# Fitting an antibody to the charged helices of a helix-turn-helix regulator

This site mixes lysines and arginines with small polar residues and exposed leucines and valine. A binder has to accommodate flexible charges and greasy surfaces side by side, without burying polar groups that have no partner.

The target is a helix-turn-helix transcriptional regulator from Eisenbergiella, possibly just one domain of it: MNKYHLCHTFKEITGATMLEYLNNVRLSKAHSLLMDTGYSMEEIARETGFSSSLNLSRVFKKAYGMAPTQFRKRKESMR

The starting antibody Fv, numbered sequentially along each chain: VH: QVQLQQSGAELMKPGASVKISCKATGYTFTKYDIAWVKQRPGHGLEWIGEIDPANGDTNYNEKFKGKATFTADTSSNTAYMQLSSLTSEDSAVYYCARDNIMRLSFDYWGQGTTLTVSS VL: DIQMTQTTSSLSASLGDRVTISCRASQDVRNDVNWYQQKPDGTVKLLIYYANLLHSGVPSRFSGSGSGTDYSLTISNLEQEDIATYFCQQGYELPFTFGGGTKLEIK

A model of the two together, with the target as the first chain:
């Protein structure tokens, strides 16, 4: 099964490209690490497989409405 | 079908300001950033910066801070770039492009707007 | 700033040829490289994103490869409509930067 056929079938089933789906999975893991650890954005990007902390931050902000560092600050203030 | 339609060519004098528009159709305007790119002969393509239309947040290339200002109007699905204090160095073709952050790429581009700055 | 270098500024090839256009980043960009086609009329289109993924509607004769600092775009079975300038671009860090372009001509 070639990459083109697999990617096309994936999009038909899920409504997203494989990269988009992978980035959503990475976001879930990043959210958990933000809440459960003190890891830096560079460490979280590395642990979750984002290409860079920049791309983690941009993808996260688009999904959650705020930057990861801001998100963590809000959660800490609610303790 | 995604389309970015830019405003027409501009002929300007040094010291003036100009505002270039980029009207988006075929997608939810607030879900994607709008990037701006400059192209001069001999200088290639330069990313000027981008705007998130959902909240107005911007990122500017440091080279263009003070030169370019981005806005977005969600009621008309239109992004704008204003260039101030024009010089001959601002003569270029300017593109808007949709930044698909989930795909890490500029996936659709406007047709370009030619700006000529001359005395 | 990350410098993207396309050492070949212009390239001549025949219809039906396979051509490869190279792009080198000044540091590891972890596959965060895109390829764009600019036609002579100024129209710009995304071809390849994330080093090797084909954008929707792009012919399969276009492909991307590479990793680390070295990336390439390959056009197989060259057609007349492929007359264009090709740019690489890194999305790894701000400011996003482009290669200088490679102009492809058909002889």
């Amino acid at each position: 099964m070639n990459k083109y056929h697999l990617c096309h079938t994936f999009k038909e089933i899920t409504g997203a490209t494989m990269l988009e789906y992978l980035n959503n999975v990475r976001l879930s893991k990043a959210h958990s690490l933000l809440m459960d650890t003190g890891y830096s954005m560079e460490e979280i990007a590395r642990e979750t497989g984002f290409s860079s902390s920049l791309n983690l931050s941009r993808v996260f902000k688009k999904a959650y409405g705020m930057a990861p560092t801001q998100f963590r600050k809000r959660k800490e203030s609610m303790r | 079908q995604v389309q970015l339609q830019q405003s027409g060519a501009e002929l300007m004098k040094p010291g003036a300001s100009v505002k270039i528009s980029c009207k988006a159709t075929g997608y939810t305007f607030t879900k994607y950033d709008i990037a701006w790119v400059k192209q001069r002969p001999g200088h290639g393509l330069e990313w000027i910066g981008e705007i998130d239309p959902a909240n107005g947040d911007t990122n500017y290339n440091e080279k263009f801070k003070g030169k370019a200002t981005f806005t977005a109007d969600t009621s008309s699905n239109t992004a704008y770039m204003q260039l101030s204090s024009l010089t001959s160095e601002d003569s270029a073709v300017y593109y808007c492009a949709r930044d698909n952050i989930m795909r890490l790429s500029f996936d659709y581009w406007g047709q370009g707007t030619t700006l000529t700055v001359s005395s | 700033d990350i410098q993207m270098t396309q050492t070949t500024s212009s390239l001549s090839a025949s219809l039906g040829d396979r051509v490869t256009i190279s792009c080198r980043a000044s540091q590891d960009v972890r596959n965060d490289v895109n390829w764009y086609q600019q036609k002579p009329d100024g129209t710009v289109k995304l071809l390849i994103y994330y080093a090797n993924l084909l954008h929707s509607g792009v012919p399969s004769r276009f492909s991307g490869s590479g990793s680390g600092t070295d990336y390439s775009l390959t056009i197989s079975n060259l057609e007349q409509e492929d007359i264009a300038t090709y740019f690489c671009q890194q999305g790894y860090e701000l400011p996003f930067t482009f290669g200088g372009g490679t102009k492809l001509e058909i002889k």

All structures and binding effects here are computed rather than measured, so they may be mistaken.

## Candidate 1

Heavy Leu104 to Ile with light Phe96 to Tyr is disfavored by the calculation relative to the starting design. In CDR-H3, Ile104 still rests against target Asn55. In CDR-L3, Tyr96 adds a hydrogen bond to target Arg58 but loses the phenylalanine's contact with target Leu54. That nonpolar contact may matter more, though either change could be responsible.

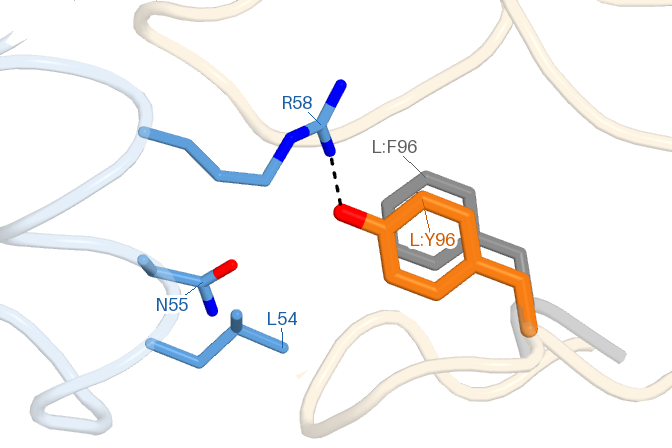
Light Phe96 to Tyr near target Leu54, Asn55 and Arg58, with the old side chain gray, the new one orange and target residues blue. Here and below, any dashes link polar atoms that lie close in one sampled model; the text goes by what most predictions agree on, which may be fewer bonds.

## Candidate 2

Heavy Leu104 to Ile with light Tyr92 to Trp is strongly disfavored, and no reliable binding arrangement emerges. Tyr92 lies against target Ser51 and Ser52, hydrogen bonding to the latter through its backbone. A larger ring may fit this loop poorly, but that is conjecture.

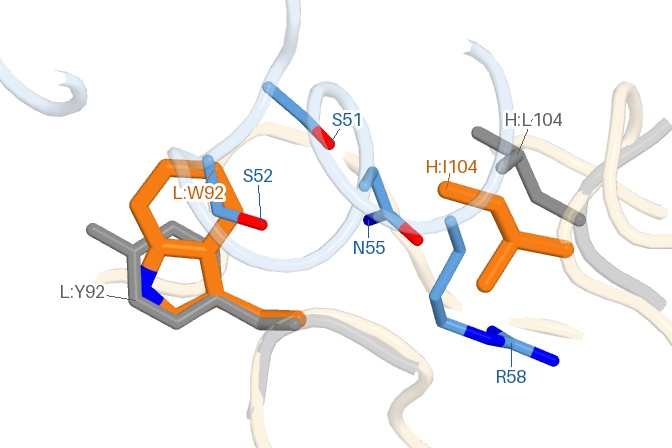
Light Tyr92 to Trp and heavy Leu104 to Ile, overlaid on the earlier pose, near target Ser51, Ser52, Asn55 and Arg58.

## Candidate 3

Heavy Met102 to Tyr, light Gly91 to Leu and light Phe96 to Asp are together heavily disfavored, leaving the placement uncertain. Originally, Met102 touches target Asn23 and Val59, and Gly91's backbone bonds to target Asn55. Aspartate at 96 also removes the ring covering target Leu54, a plausible but unseparated cost.

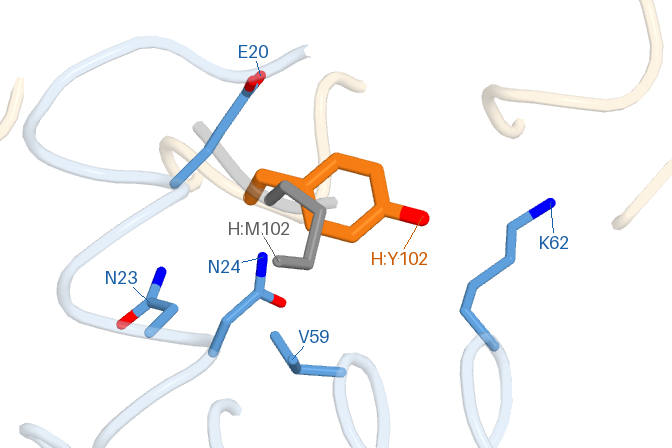
Heavy Met102 to Tyr near target Glu20, Asn23, Asn24, Val59 and Lys62.

## Candidate 4

The calculation favors heavy Asn55 to Asp with heavy Leu104 to Met, and this becomes the working design. In CDR-H2, the asparagine only grazes target Lys61, whereas the similarly sized aspartate forms a salt bridge with it. Met104 keeps the contact with target Asn55.

Heavy Asp52 now also pairs with target Lys61, and heavy Asp33 with target Arg58. Better charge matching is a reasonable explanation, although methionine may contribute.

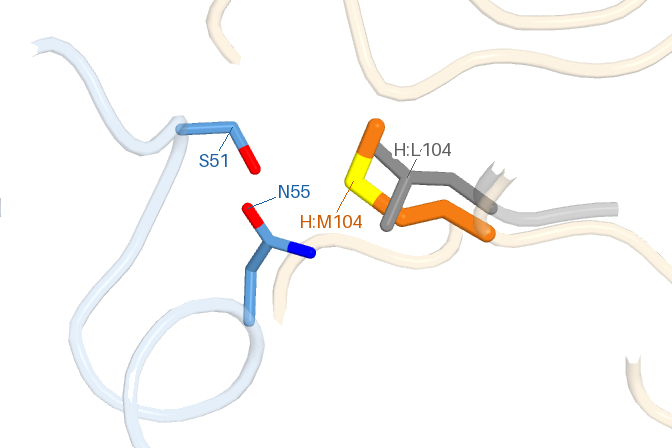
Heavy Leu104 to Met near target Ser51 and Asn55.

## Candidate 5

Heavy Asp57 to Asn with light Tyr49 to Arg is disfavored against the new working design. The neutral amide gives up the salt bridge to target Lys61. Arg49, a framework position, bonds to the backbone of target Gly15 but abandons target Leu19, which the tyrosine covered. The new bond apparently does not repay these losses.

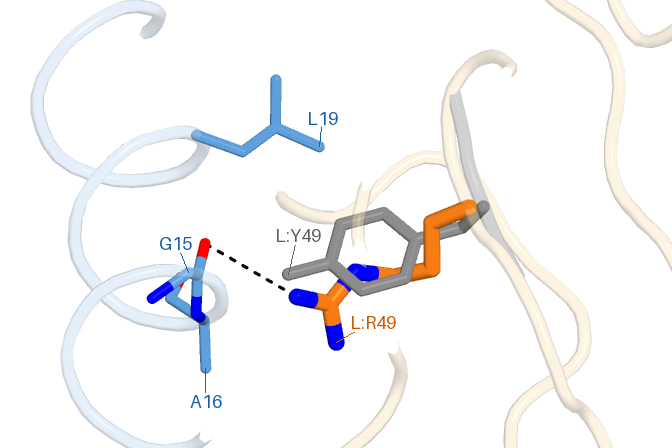
Light Tyr49 to Arg near target Gly15, Ala16 and Leu19, with the old binder overlaid on the new pose.

## Candidate 6

Heavy Asp52 to Tyr with heavy Asp55 to Glu is disfavored by a wide margin, with no dependable model of the complex. Asp52 pairs with both target Lys61 and Lys62, and Asp55 with Lys61. Glutamate preserves charge while tyrosine removes it and adds bulk, making position 52 the likelier culprit.

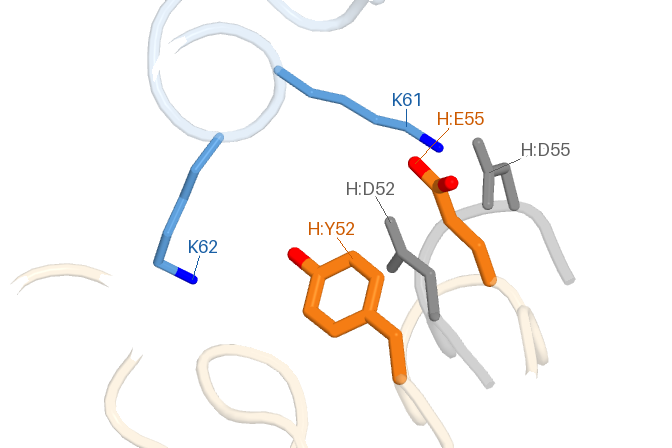
Heavy Asp52 to Tyr and Asp55 to Glu near target Lys61 and Lys62.

## Candidate 7

Heavy Asp33 to Glu with heavy Met102 to Phe leaves the calculation essentially indifferent, so neither is kept. The longer CDR-H1 acid holds target Arg58 but releases Lys62. Phe102 retains the backbone hydrogen bond to target Asn23 and leans on Lys62 instead of Val59. The pair seems to trade contacts evenly.

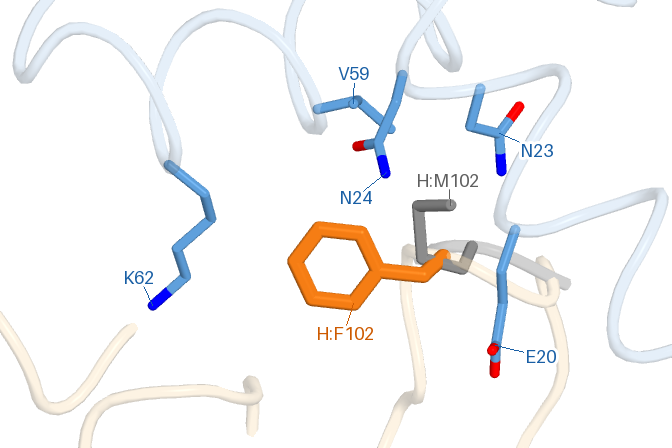
Heavy Met102 to Phe near target Glu20, Asn23, Asn24, Val59 and Lys62.

## Candidate 8

Heavy Glu50 to Ala with light Gly91 to Leu is neither favored nor disfavored, and the working design stands. Target Arg58 loses its salt bridges to heavy Glu50 and Asp33, and Leu91 only brushes it. The contacts do not explain why this costs so little, but Glu50 appears dispensable in this combination.

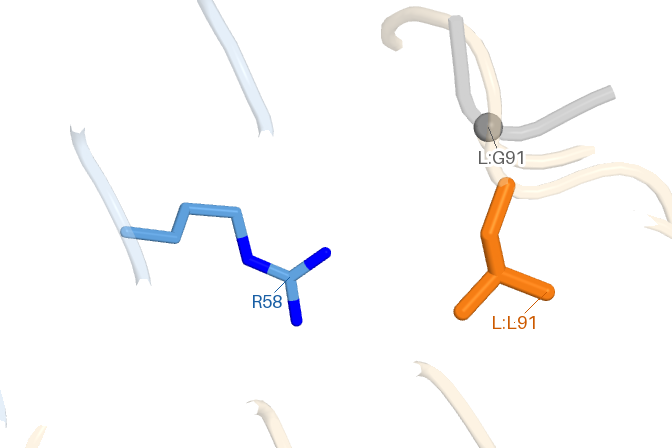
Light Gly91 to Leu near target Arg58.

## Candidate 9

Heavy Tyr32 to Leu with heavy Arg103 to His is favored, and both are carried forward. Either residue at 32 sits at the fringe of target Lys62. The visible difference is in CDR-H3: Arg103's salt bridge to target Glu20 gives way to histidine hydrogen bonds with Thr17 and Glu20, and the ring lies against both and Leu19.

A compact, polar ring plausibly suits this mixed patch better than a long cation, though it is not tested alone.

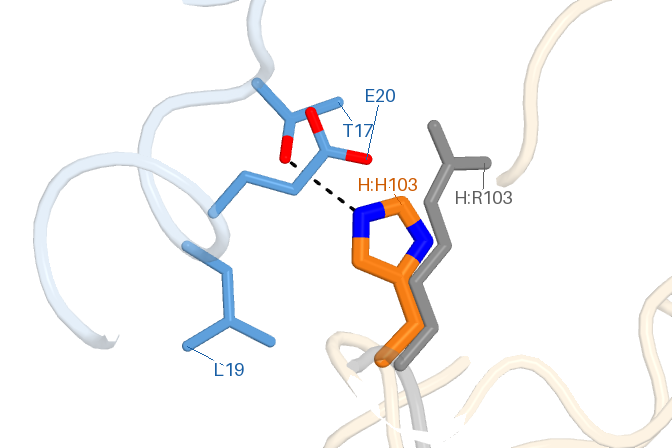
Heavy Arg103 to His near target Thr17, Leu19 and Glu20.

## Candidate 10

Heavy Glu50 to Trp, light Tyr50 to Asp and light Gly91 to Val are jointly favored and enter the working design. Trp50 replaces a salt bridge by lying against target Arg58, and aromatic rings generally make good partners for arginine. Light Asp50, in CDR-L2, maintains contact with target Leu19.

Val91 only skims target Leu54, and hydrogen bonds from light Gly91 and Asp32 to target Asn55 disappear. Tryptophan is a tempting explanation for the gain, but the credit cannot be divided.

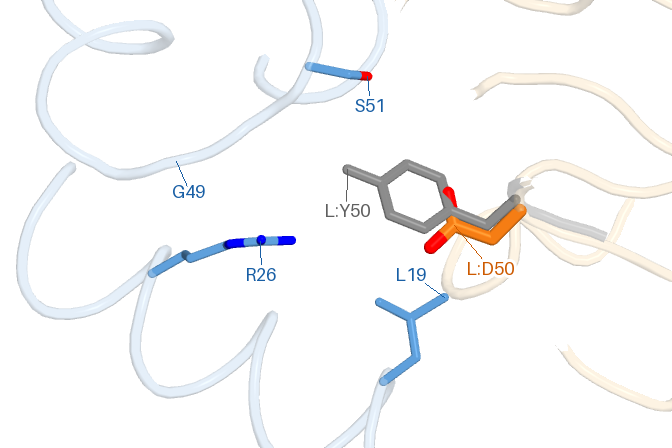
Light Tyr50 to Asp near target Leu19, Arg26, Gly49 and Ser51.

## Candidate 11

Heavy Asp52 to Tyr with heavy Met102 to Phe is sharply disfavored. Tyr52 touches target Lys62 but cannot replace the salt bridges to it and Lys61. Phe102 keeps target Val59 while losing Glu20 and the backbone bond to Asn23, and heavy His103 leaves target Thr17. Since Phe102 is tolerated in candidate 7 and Tyr52 also appears in candidate 6, suspicion falls mainly on losing Asp52.

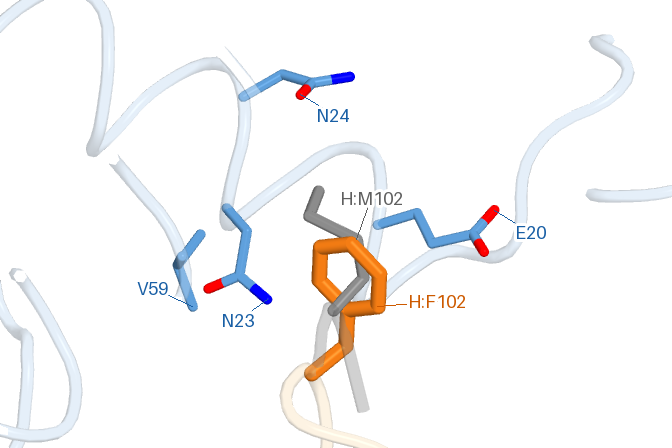
Heavy Met102 to Phe near target Glu20, Asn23, Asn24 and Val59.

## Candidate 12

The calculation strongly disfavors heavy Thr30 to Pro with heavy Asp99 to Pro, and finds no convincing placement. Thr30 is peripheral, just reaching target Lys62, whereas Asp99 in CDR-H3 pairs with target Arg58. Losing that acid may be the problem, and either proline could also distort its loop.

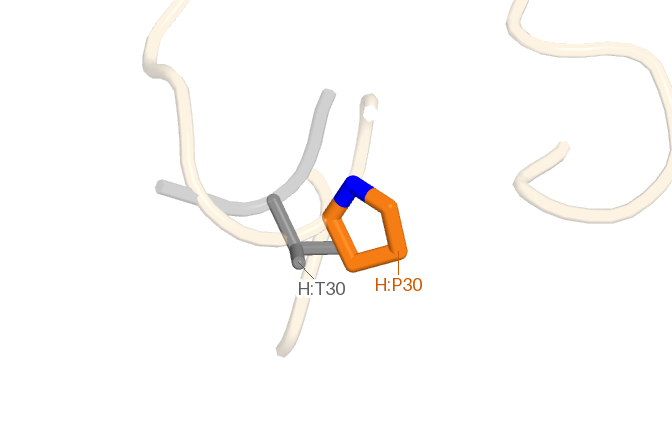
Heavy Thr30 to Pro, overlaid on the earlier pose, with no target residue close enough to draw.

## Candidate 13

Heavy Asp57 to Tyr with heavy Asp99 to Glu comes out about level and is not retained. Glu99 preserves the salt bridge to target Arg58. Tyr57 exchanges its predecessor's ionic link for close contact with target Lys61, suggesting that a ring alongside the lysine can substitute for charge here.

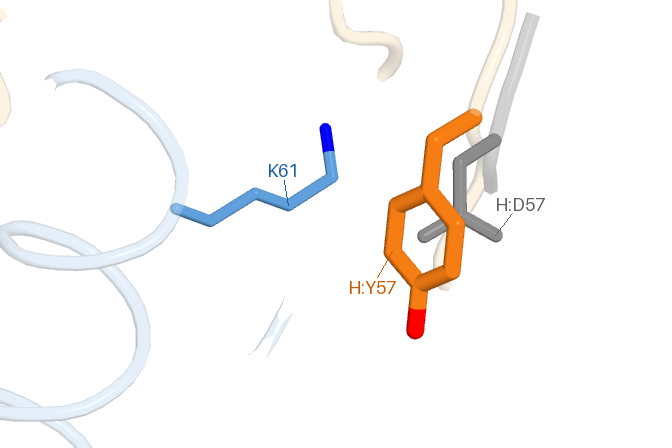
Heavy Asp57 to Tyr near target Lys61.

## Candidate 14

Heavy Asp99 to Gly with light Tyr49 to Leu is disfavored by a large amount. Glycine forfeits the salt bridge to target Arg58, and Leu49 scarcely reaches target Leu19. Heavy Ile101 also loses target Arg58 and Val59, and heavy His103 its bond to target Thr17. This suggests that Asp99 helps seat CDR-H3, although the lost tyrosine may share the blame.

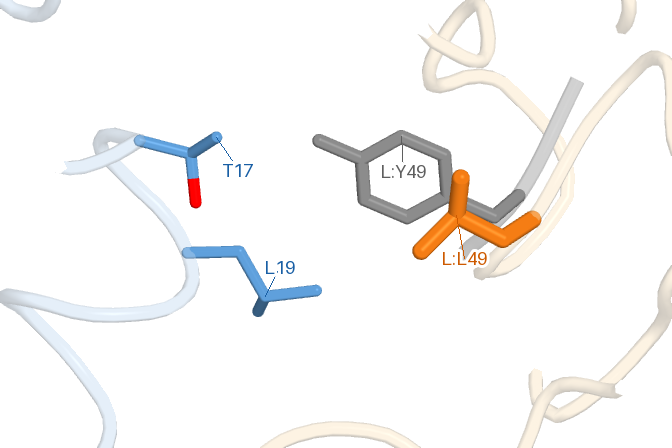
Light Tyr49 to Leu near target Thr17 and Leu19.

## Candidate 15

Heavy Asp55 to Arg with heavy Asp57 to Ile is disfavored. Both salt bridges to target Lys61 vanish, as does the one from heavy Asp52. Ile57 makes only glancing contact, and Arg55 brings positive charge close to target Lys62, probably adding repulsion.

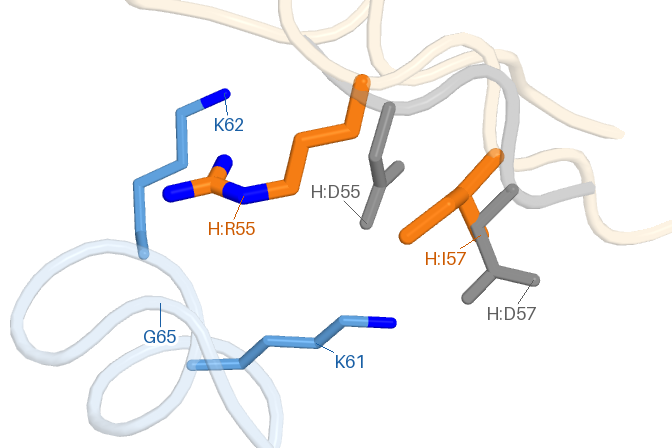
Heavy Asp55 to Arg and Asp57 to Ile near target Lys61, Lys62 and Gly65.

## What this target wants

The best design is candidate 10, strongly favored over the start and with a confidently predicted interface. It carries heavy Leu32, Trp50, Asp55, His103 and Met104, plus light Asp50 and Val91.

Its sequence: VH: QVQLQQSGAELMKPGASVKISCKATGYTFTKLDIAWVKQRPGHGLEWIGWIDPADGDTNYNEKFKGKATFTADTSSNTAYMQLSSLTSEDSAVYYCARDNIMHMSFDYWGQGTTLTVSS VL: DIQMTQTTSSLSASLGDRVTISCRASQDVRNDVNWYQQKPDGTVKLLIYDANLLHSGVPSRFSGSGSGTDYSLTISNLEQEDIATYFCQQVYELPFTFGGGTKLEIK

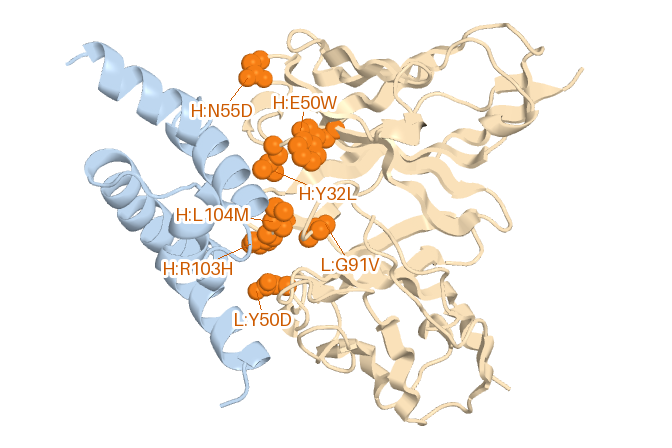
The final complex, with the target pale blue, the binder pale orange and side chains that differ from the start as orange spheres.

The predictions favor acids facing target Arg58, Lys61 and Lys62, especially heavy Asp52 and Asp or Glu at heavy 99, supported by heavy Asp33 and Asp55. Aromatic rings can also serve, with tryptophan at heavy 50 against Arg58 and tyrosine tolerated at heavy 57.

Elsewhere, they favor heavy His103 beside target Thr17 and Leu19, and heavy Met104 against target Asn55. Nonpolar cover comes from heavy Ile101 and Met102 on target Val59, light Tyr49 and Leu53 on target Leu19, and light Leu94 and Phe96 on target Leu54.

Since all changes come in combinations, individual preferences remain inferences. The predictions argue against removing the acids at heavy 52 or 99, placing a cation beside the target's lysines, or uncovering its leucines to gain a hydrogen bond.